# Reading an Interface: A Minibinder Against an Intron-Associated Endonuclease

The target is a group I intron-associated PD-(D/E)XK endonuclease from Bacillaceae, and the sequence here may be one domain of it. Enzymes of this family cut DNA.

Target sequence: MQIISDILIEQGYDISRSSKSNPTYHITATYKGKIARILVRHLQYDSAYKESTIPYQVYKIDAFETVDEQEEGIKEIDFVVGYNFRDNVFACLSIDDFLDKRSRVVHEKEGLRSEYFNSWHLLSNYFISNYAKEFFEWEAEK

The binder is an 84-residue minibinder, and it is the first current lead.

Starting binder sequence: MKKLSEEEVEKAKELKKKMRNILLKLESEKYGGSKDVEALMEFLKIMADFYDLMKKLDKEGFGTEEAAKEIEEIGKRVQELEKQ

This is the structural model for those sequences.
């Protein structure tokens, strides 16, 4: 949790963390009035791939334990970030990857969702898109 | 007073040029492509500065419609990068 917050602060976001004992999401990243709500989970080793001959690590994020948690989460969460403190790696996925599944596999390389491994580009793009939309709406509403 | 407004217009043109240059870098796979987070964050900062400047120029009576169209085009190109 703190490691993710520190990384995002260094990138220029304002970070706040939920004070609730069982929050729907853990981190709010703010950039000049725009908000992203982030659920933080463990980026765990995927046991289904232990027997695999894949020459790179395969991870898994269990975002939601129940359908009820998922249904609430998809209303309030923008991103799910998995962090593995042993390997010091992360994955940043859109909530869209969890609309029909509660868990997702992330390959370190060449595979499922590997483009989101160790990269914040989805979060950066989210804020860019929201700023472009805000500017467009401001001009239209003048 | 008029000189300050001209400096602000020139600043707006400079920020647009910087945004276009960063977009070209993001579209290039050789230099990080669409996953270059440092470039994306620089783009975001410049876009926010440009928006603030456009609000100021609008209050000073300068037209902002052309700038809005150009930002819409740039935003669409960034969205297309995300899909790749």
């Amino acid at each position: 949790m703190q490691i993710i917050s520190d990384i995002l602060i260094e990138q220029g976001y304002d970070i706040s963390r939920s004070s609730k004992s069982n929050p729907t999401y853990h981190i709010t990243a703010t950039y000049k009035g725009k908000i992203a709500r982030i659920l933080v989970r463990h980026l765990q080793y995927d046991s289904a791939y232990k027997e695999s001959t894949i020459p790179y690590q395969v991870y898994k994020i269990d975002a939601f334990e129940t359908v009820d948690e998922q249904e609430e989460g998809i209303k309030e969460i923008d991103f799910v970030v998995g962090y593995n403190f042993r390997d010091n790696v992360f994955a940043c996925l859109s909530i869209d990857d969890f609309l029909d599944k509660r868990s997702r596999v992330v390959h370190e390389k060449e595979g499922l969702r590997s483009e989101y491994f160790n990269s914040w580009h989805l979060l950066s793009n989210y804020f860019i898109s929201n700023y472009a939309k805000e500017f467009f709406e401001w001009e239209a509403e003048k | 007073m008029k000189k300050l407004s001209e400096e602000e217009v020139e600043k707006a043109k400079e920020l647009k040029k910087k945004m276009r240059n960063i977009l070209l870098k993001l579209e290039s796979e050789k230099y990080g492509g669409s996953k270059d987070v440092e470039a994306l964050m620089e783009f975001l900062k410049i876009m926010a500065d440009f928006y603030d400047l456009m609000k100021k120029l609008d209050k000073e009576g300068f037209g902002t419609e052309e700038a809005a169209k150009e930002i819409e085009e740039i935003g669409k190109r960034v969205q297309e990068l995300e899909k790749q």

The target site is mostly helical. Its W120, F127, I128, Y131, F135, F136 and W138 form a greasy, aromatic surface, with charged K32, E115, E134, E139 and K142 around it. The binder covers it mainly with helix 2, supported by helix 3. In the starting model, binder L44 sits against target Y31, F127 and I128, Y51 reaches Y131, E134, F135 and W138, and D49 and D58 form salt bridges with K32 and K142.

Structures and binding effects alike are a prediction model's reasonable guesses; nothing here has been measured.

## 1. K16→F

Q: Suppose K16→F is introduced into the binder. K16 lies on helix 1 and has no steady contact with the target. What happens to binding?

A: It probably weakens, by a large margin, and the current lead stays. The model no longer places the binder confidently. Since K16 touches nothing on the target, the contacts don't explain the loss.

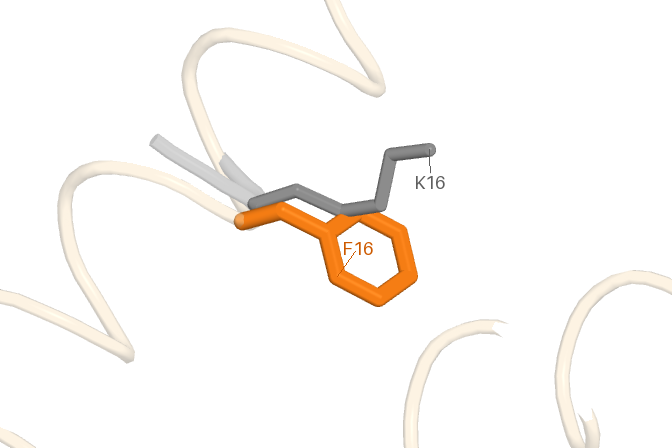
K16→F in close-up, laid onto the earlier design's pose, with the old side chain gray, the new one orange and no target residue near enough to draw. These views use one predicted model apiece and draw its polar contacts as dashes; a bond that most other predictions lack is treated as absent in the text.

## 2. L40→F

Q: L40, on helix 2, packs against target H121, S124, N125 and I128. Can you tell whether L40→F damages the interface?

A: Yes, predicted binding suffers, and the lead is unchanged. F40 still meets H121, S124 and N125 but loses I128, while the neighbors K35 and V37 lose their contacts with H121. The bulkier, rigid ring probably fits this spot less well than leucine.

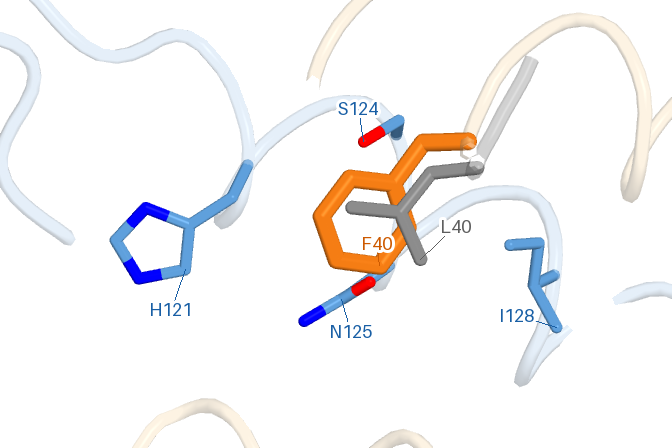
L40→F beside target residues H121, S124, N125 and I128.

## 3. L44→M

Q: L44, on helix 2, packs on target Y31, F127 and I128. Describe the change in predicted affinity when L44→M is made.

A: Predicted affinity holds about steady, so the lead stays as it was. M44 keeps all three contacts and adds Y13 and Y131, though L40, M41 and F50 each lose one nearby. Methionine is also long and hydrophobic, which likely explains why it substitutes so easily.

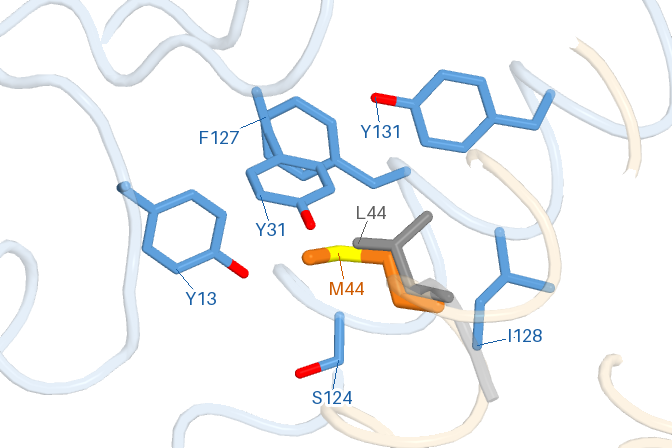
L44→M among target residues Y13, Y31, S124, F127, I128 and Y131.

## 4. L44→Q

Q: The same leucine, with the same contacts to Y31, F127 and I128, now becomes glutamine. Does L44→Q raise binding?

A: It doesn't; it is predicted to lower it severely, and the lead holds. No reliable placement of the binder emerges. Glutamine is similar in length to methionine but polar, so the likely problem is burying a polar group against greasy residues.

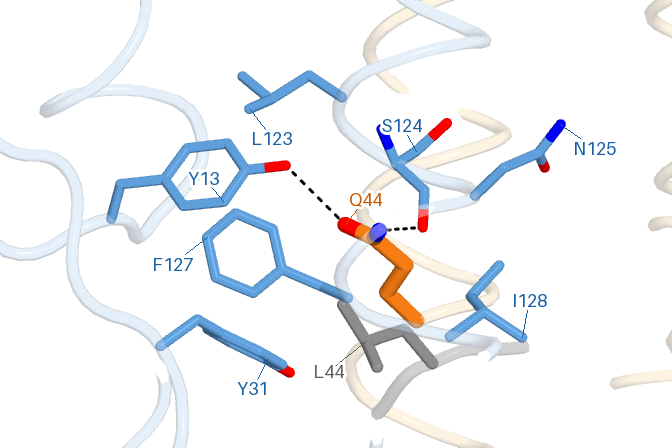
L44→Q near target residues Y13, Y31, L123, S124, N125, F127 and I128.

## 5. L44→V

Q: Suppose L44→V is introduced instead, keeping the position hydrophobic but shortening the side chain that meets Y31, F127 and I128. What happens?

A: Binding probably weakens greatly, and the lead remains. The modelled complex loses its confident arrangement. Hydrophobicity alone seems not to be enough here: valine is smaller than leucine and presumably fills the space less well.

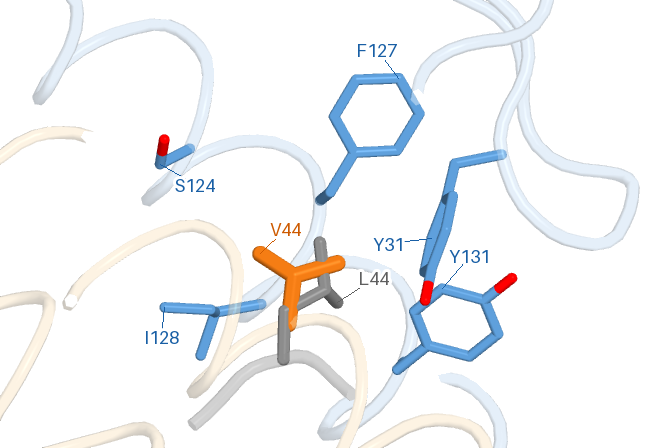
L44→V with target residues Y31, S124, F127, I128 and Y131.

## 6. K45→L

Q: K45, next along helix 2, only grazes target Y31. Would you be able to say whether K45→L harms the interface?

A: Yes, binding is predicted to suffer badly, and the lead is kept. The binder's position becomes uncertain. So slight a contact can't account for so large a drop; losing a positive charge may contribute, but that is a guess.

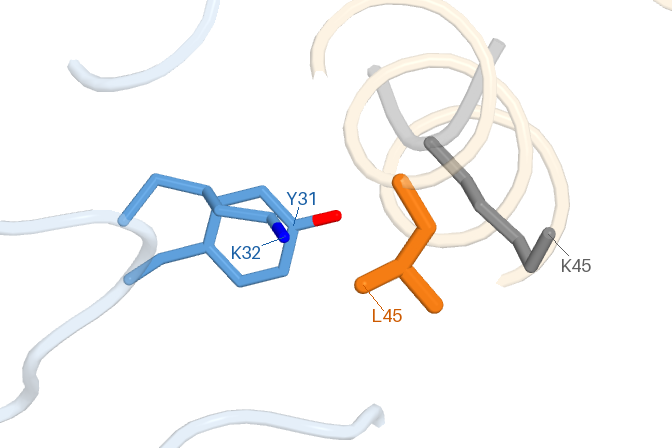
K45→L near target residues Y31 and K32.

## 7. L40→Q/D58→Y/V78→I

Q: This design combines three substitutions. L40 packs on target H121, S124, N125 and I128; D58, on helix 2, packs on W138 and K142 and forms a salt bridge with K142; V78, on helix 3, packs on I128. Describe the change in predicted affinity.

A: Predicted affinity stays about level, so none of the three is carried forward. Q40 keeps H121, S124 and I128 and hydrogen-bonds to S124 and N125. Y58 still packs on W138 and K142 without the salt bridge, and I78 has no steady contact. K16 gains a salt bridge with E139. Gains and losses may offset each other, but the separate effects can't be told apart.

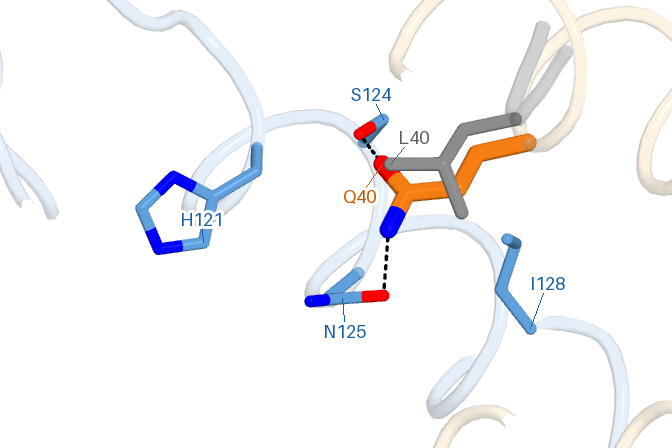
L40→Q, one of the three substitutions, beside target residues H121, S124, N125 and I128.

## 8. K35→D

Q: K35 sits in the loop before helix 2. Its side chain hydrogen-bonds to the backbone of target E115, and it packs on E115 and H121. Does K35→D raise binding?

A: It doesn't; the prediction is a steep fall, and the lead stands. The model can't settle on a pose. Aspartate replaces a positive charge with a negative one close to the negative E115, so repulsion is a plausible cause.

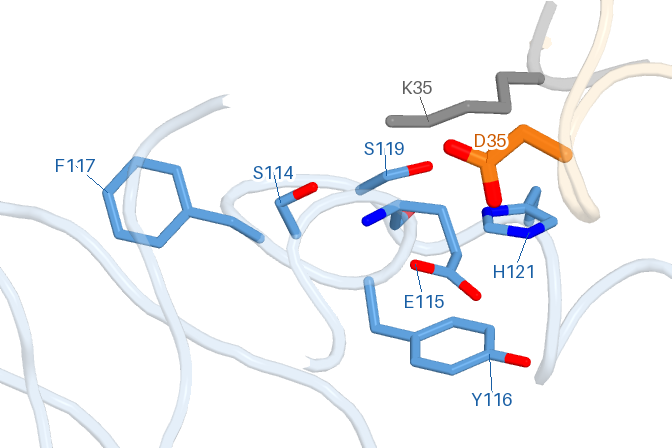
K35→D, laid onto the earlier design's pose, with target residues S114, E115, Y116, F117, S119 and H121.

## 9. K55→D

Q: Suppose K55→D is introduced on helix 2, where K55 packs on target W138. What happens to binding?

A: It probably weakens, and the lead is unchanged. D55 hardly reaches W138, and the whole pose shifts: M54 loses F135, D58 loses its packing on K142, and K16 picks up contacts with F135, F136 and E139. The shorter aspartate likely can't cover the tryptophan as lysine does.

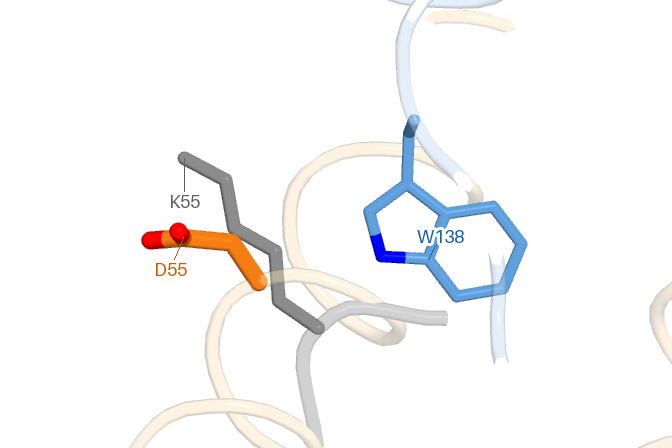
K55→D beside target residue W138.

## 10. V37→P

Q: V37, near the start of helix 2, packs on target W120 and H121. Can you tell whether V37→P damages the interface?

A: Yes, a large loss is predicted, and the lead stays in place. The complex is no longer modelled with confidence. Proline restricts the backbone, so it may disturb the start of the helix that carries most of the contacts.

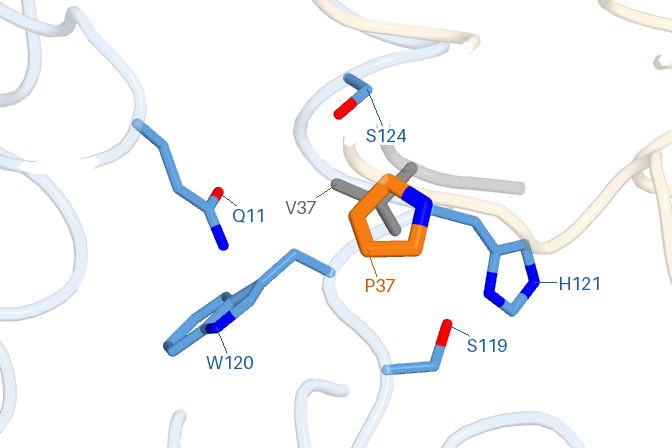
V37→P near target residues Q11, S119, W120, H121 and S124.

## 11. L40→M/D49→R/K55→R

Q: Three helix 2 residues change together. L40 packs on target H121, S124, N125 and I128, D49 forms a salt bridge with K32, and K55 packs on W138. Describe the change in predicted affinity.

A: Predicted affinity falls sharply, and the lead is retained. No trustworthy pose remains. D49→R puts a positive charge where a negative one paired with K32, a likely contributor, but the trio can't be separated.

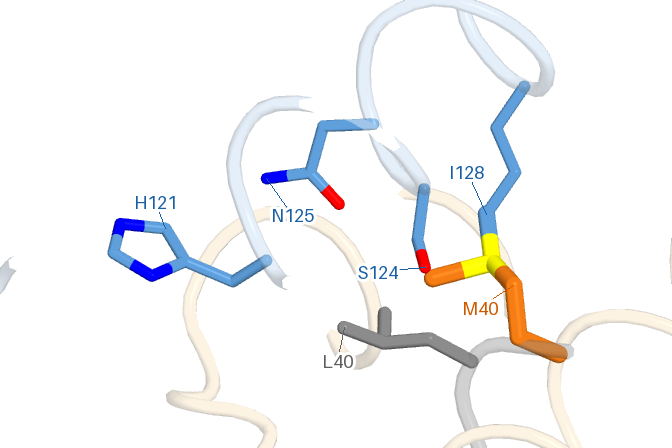
L40→M, one of the three substitutions, with target residues H121, S124, N125 and I128.

## 12. L44→I

Q: L44, which packs on target Y31, F127 and I128, becomes its own isomer. Does L44→I raise binding?

A: It doesn't; it is expected to lower it, and the lead is unchanged. I44 keeps Y31 and I128 and gains S124 but loses F127, while M41 loses S124. Isoleucine matches leucine in size and greasiness, so its different branching is the likely reason.

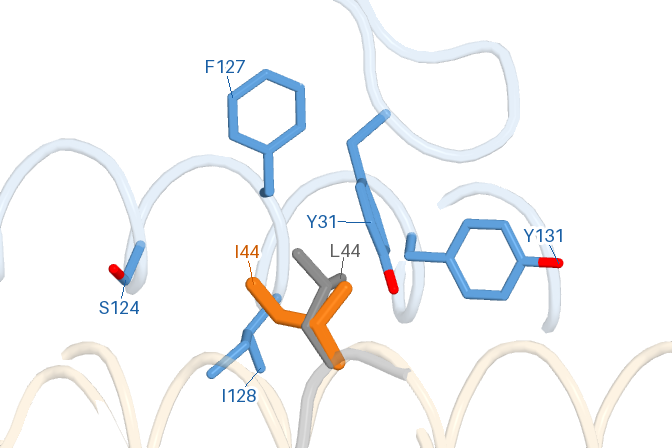
L44→I among target residues Y31, S124, F127, I128 and Y131.

## 13. E72→D

Q: Suppose E72→D is introduced on helix 3, where E72 packs on target F136. What happens to binding?

A: Probably little changes, and the lead stays. D72 still packs on F136, and A67 gains a contact with F135. The charge is the same and only the length differs, which the site appears to tolerate.

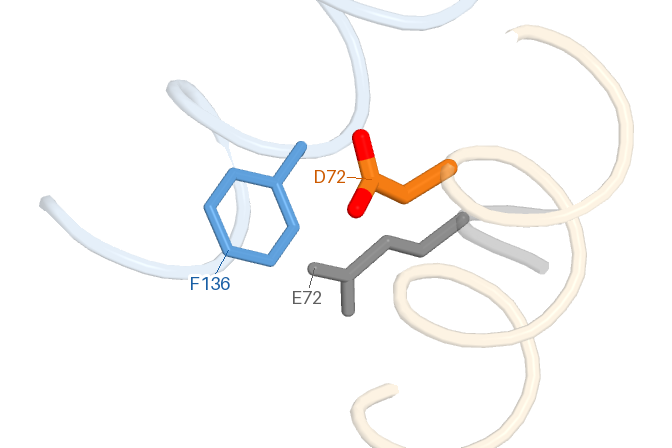
E72→D beside target residue F136.

## 14. L44→D/K55→S/E82→M

Q: L44 packs on target Y31, F127 and I128, K55 on W138, and E82, on helix 3, on N125. Can you tell whether changing all three damages the interface?

A: Yes, binding is predicted to suffer heavily, and the lead holds. The model finds no dependable pose. A charged aspartate among greasy residues is a likely contributor, though the trio hides each share.

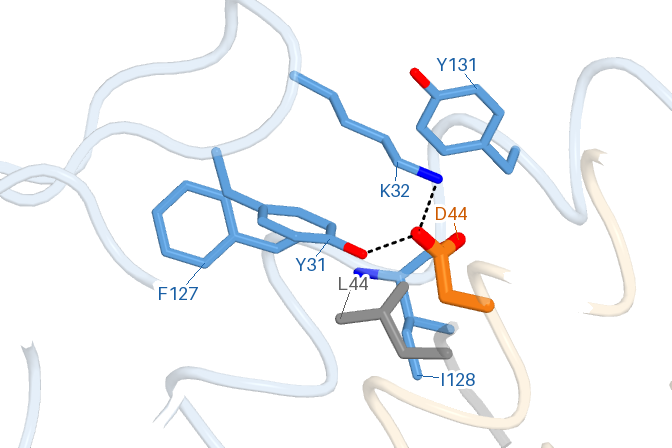
L44→D, one of the three substitutions, near target residues Y31, K32, F127, I128 and Y131.

## 15. I74→M/G75→A/E82→I

Q: All three lie on helix 3. I74 has no steady target contact, G75 barely reaches A132, and E82 packs on N125. Describe the change in predicted affinity.

A: Predicted affinity rises, and this design becomes the current lead, carrying all three substitutions forward. I82 packs on H121 as well as N125, A75 lightly meets I128 and A132, and M74 still has no steady contact. The added hydrophobic contact at 82 may help, but no single substitution can be credited.

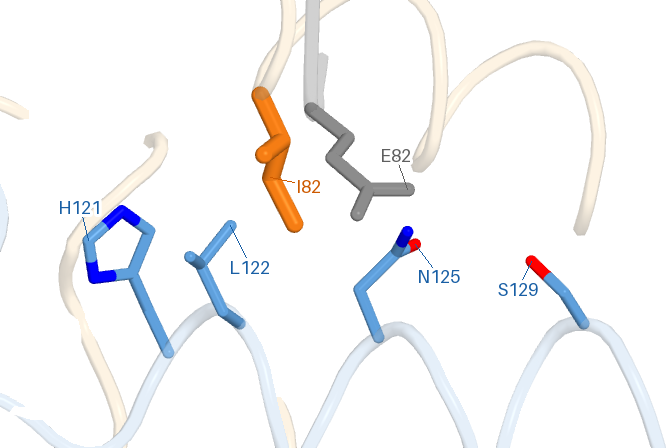
E82→I, one of the three substitutions, with target residues H121, L122, N125 and S129.

## 16. G32→K

Q: G32 sits in the loop before helix 2, away from the target, and the new lead's three substitutions are kept. Does G32→K raise binding?

A: It does, by prediction, and G32→K joins the lead. K32 of the binder makes no steady target contact either, so the contacts don't explain the gain. Lysine is less flexible than glycine, and a steadier loop is one possibility.

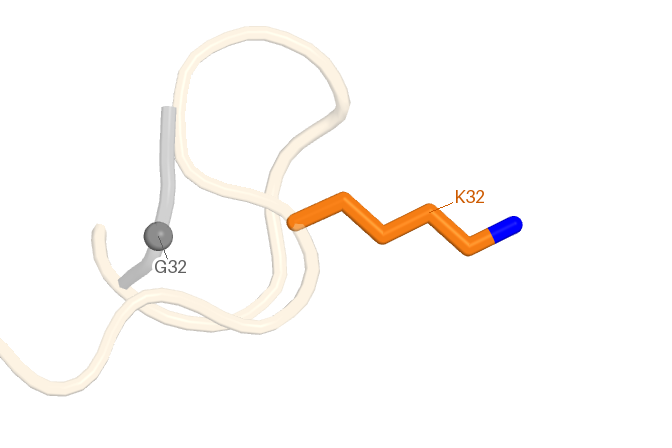
G32→K, with the old binder laid onto the new pose and no target residue near enough to draw.

## The overall best

The best design carries G32→K, I74→M, G75→A and E82→I, and is predicted to bind far better than the starting one.

Final binder sequence: MKKLSEEEVEKAKELKKKMRNILLKLESEKYKGSKDVEALMEFLKIMADFYDLMKKLDKEGFGTEEAAKEIEEMAKRVQELIKQ

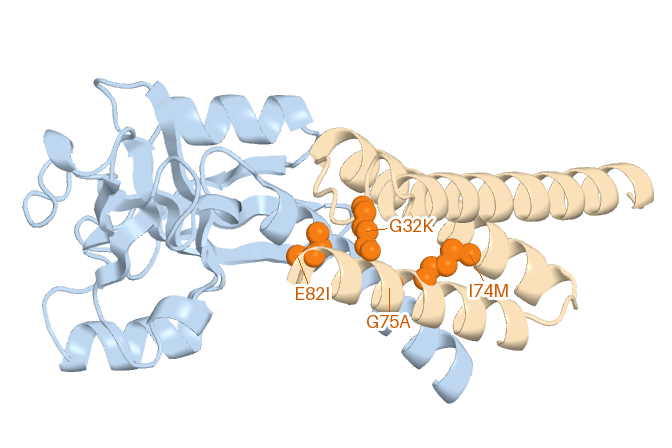
The whole final complex, target pale blue and binder pale orange, with the side chains that differ from the start as orange spheres.

## What this target wants from a binder

The predictions favor a helix 2 that presents a continuous hydrophobic face. Position 44 is the clearest case: facing Y31, F127 and I128, it wants a long, flexible, greasy side chain. Leucine and methionine serve, isoleucine is poorer, and valine and glutamine fail; aspartate fails too, though in company. Position 40 favors leucine over phenylalanine, while glutamine is tolerated within a trio.

Around that core, charge matters. Keep lysine at 35, near E115, and avoid aspartate there. Lysine at 55 suits W138 better than aspartate does. D49 pairs with K32, and reversing its charge appears only in a failed trio. D58 pairs with K142, yet a trio without that salt bridge holds level. At 72, either acid works against F136.

Avoid proline at 37. On helix 3, isoleucine at 82 is promising beside H121 and N125, but its evidence comes from a group. Finally, positions 16, 32 and 45 show that residues with little or no target contact can still shift the prediction, so they deserve testing too.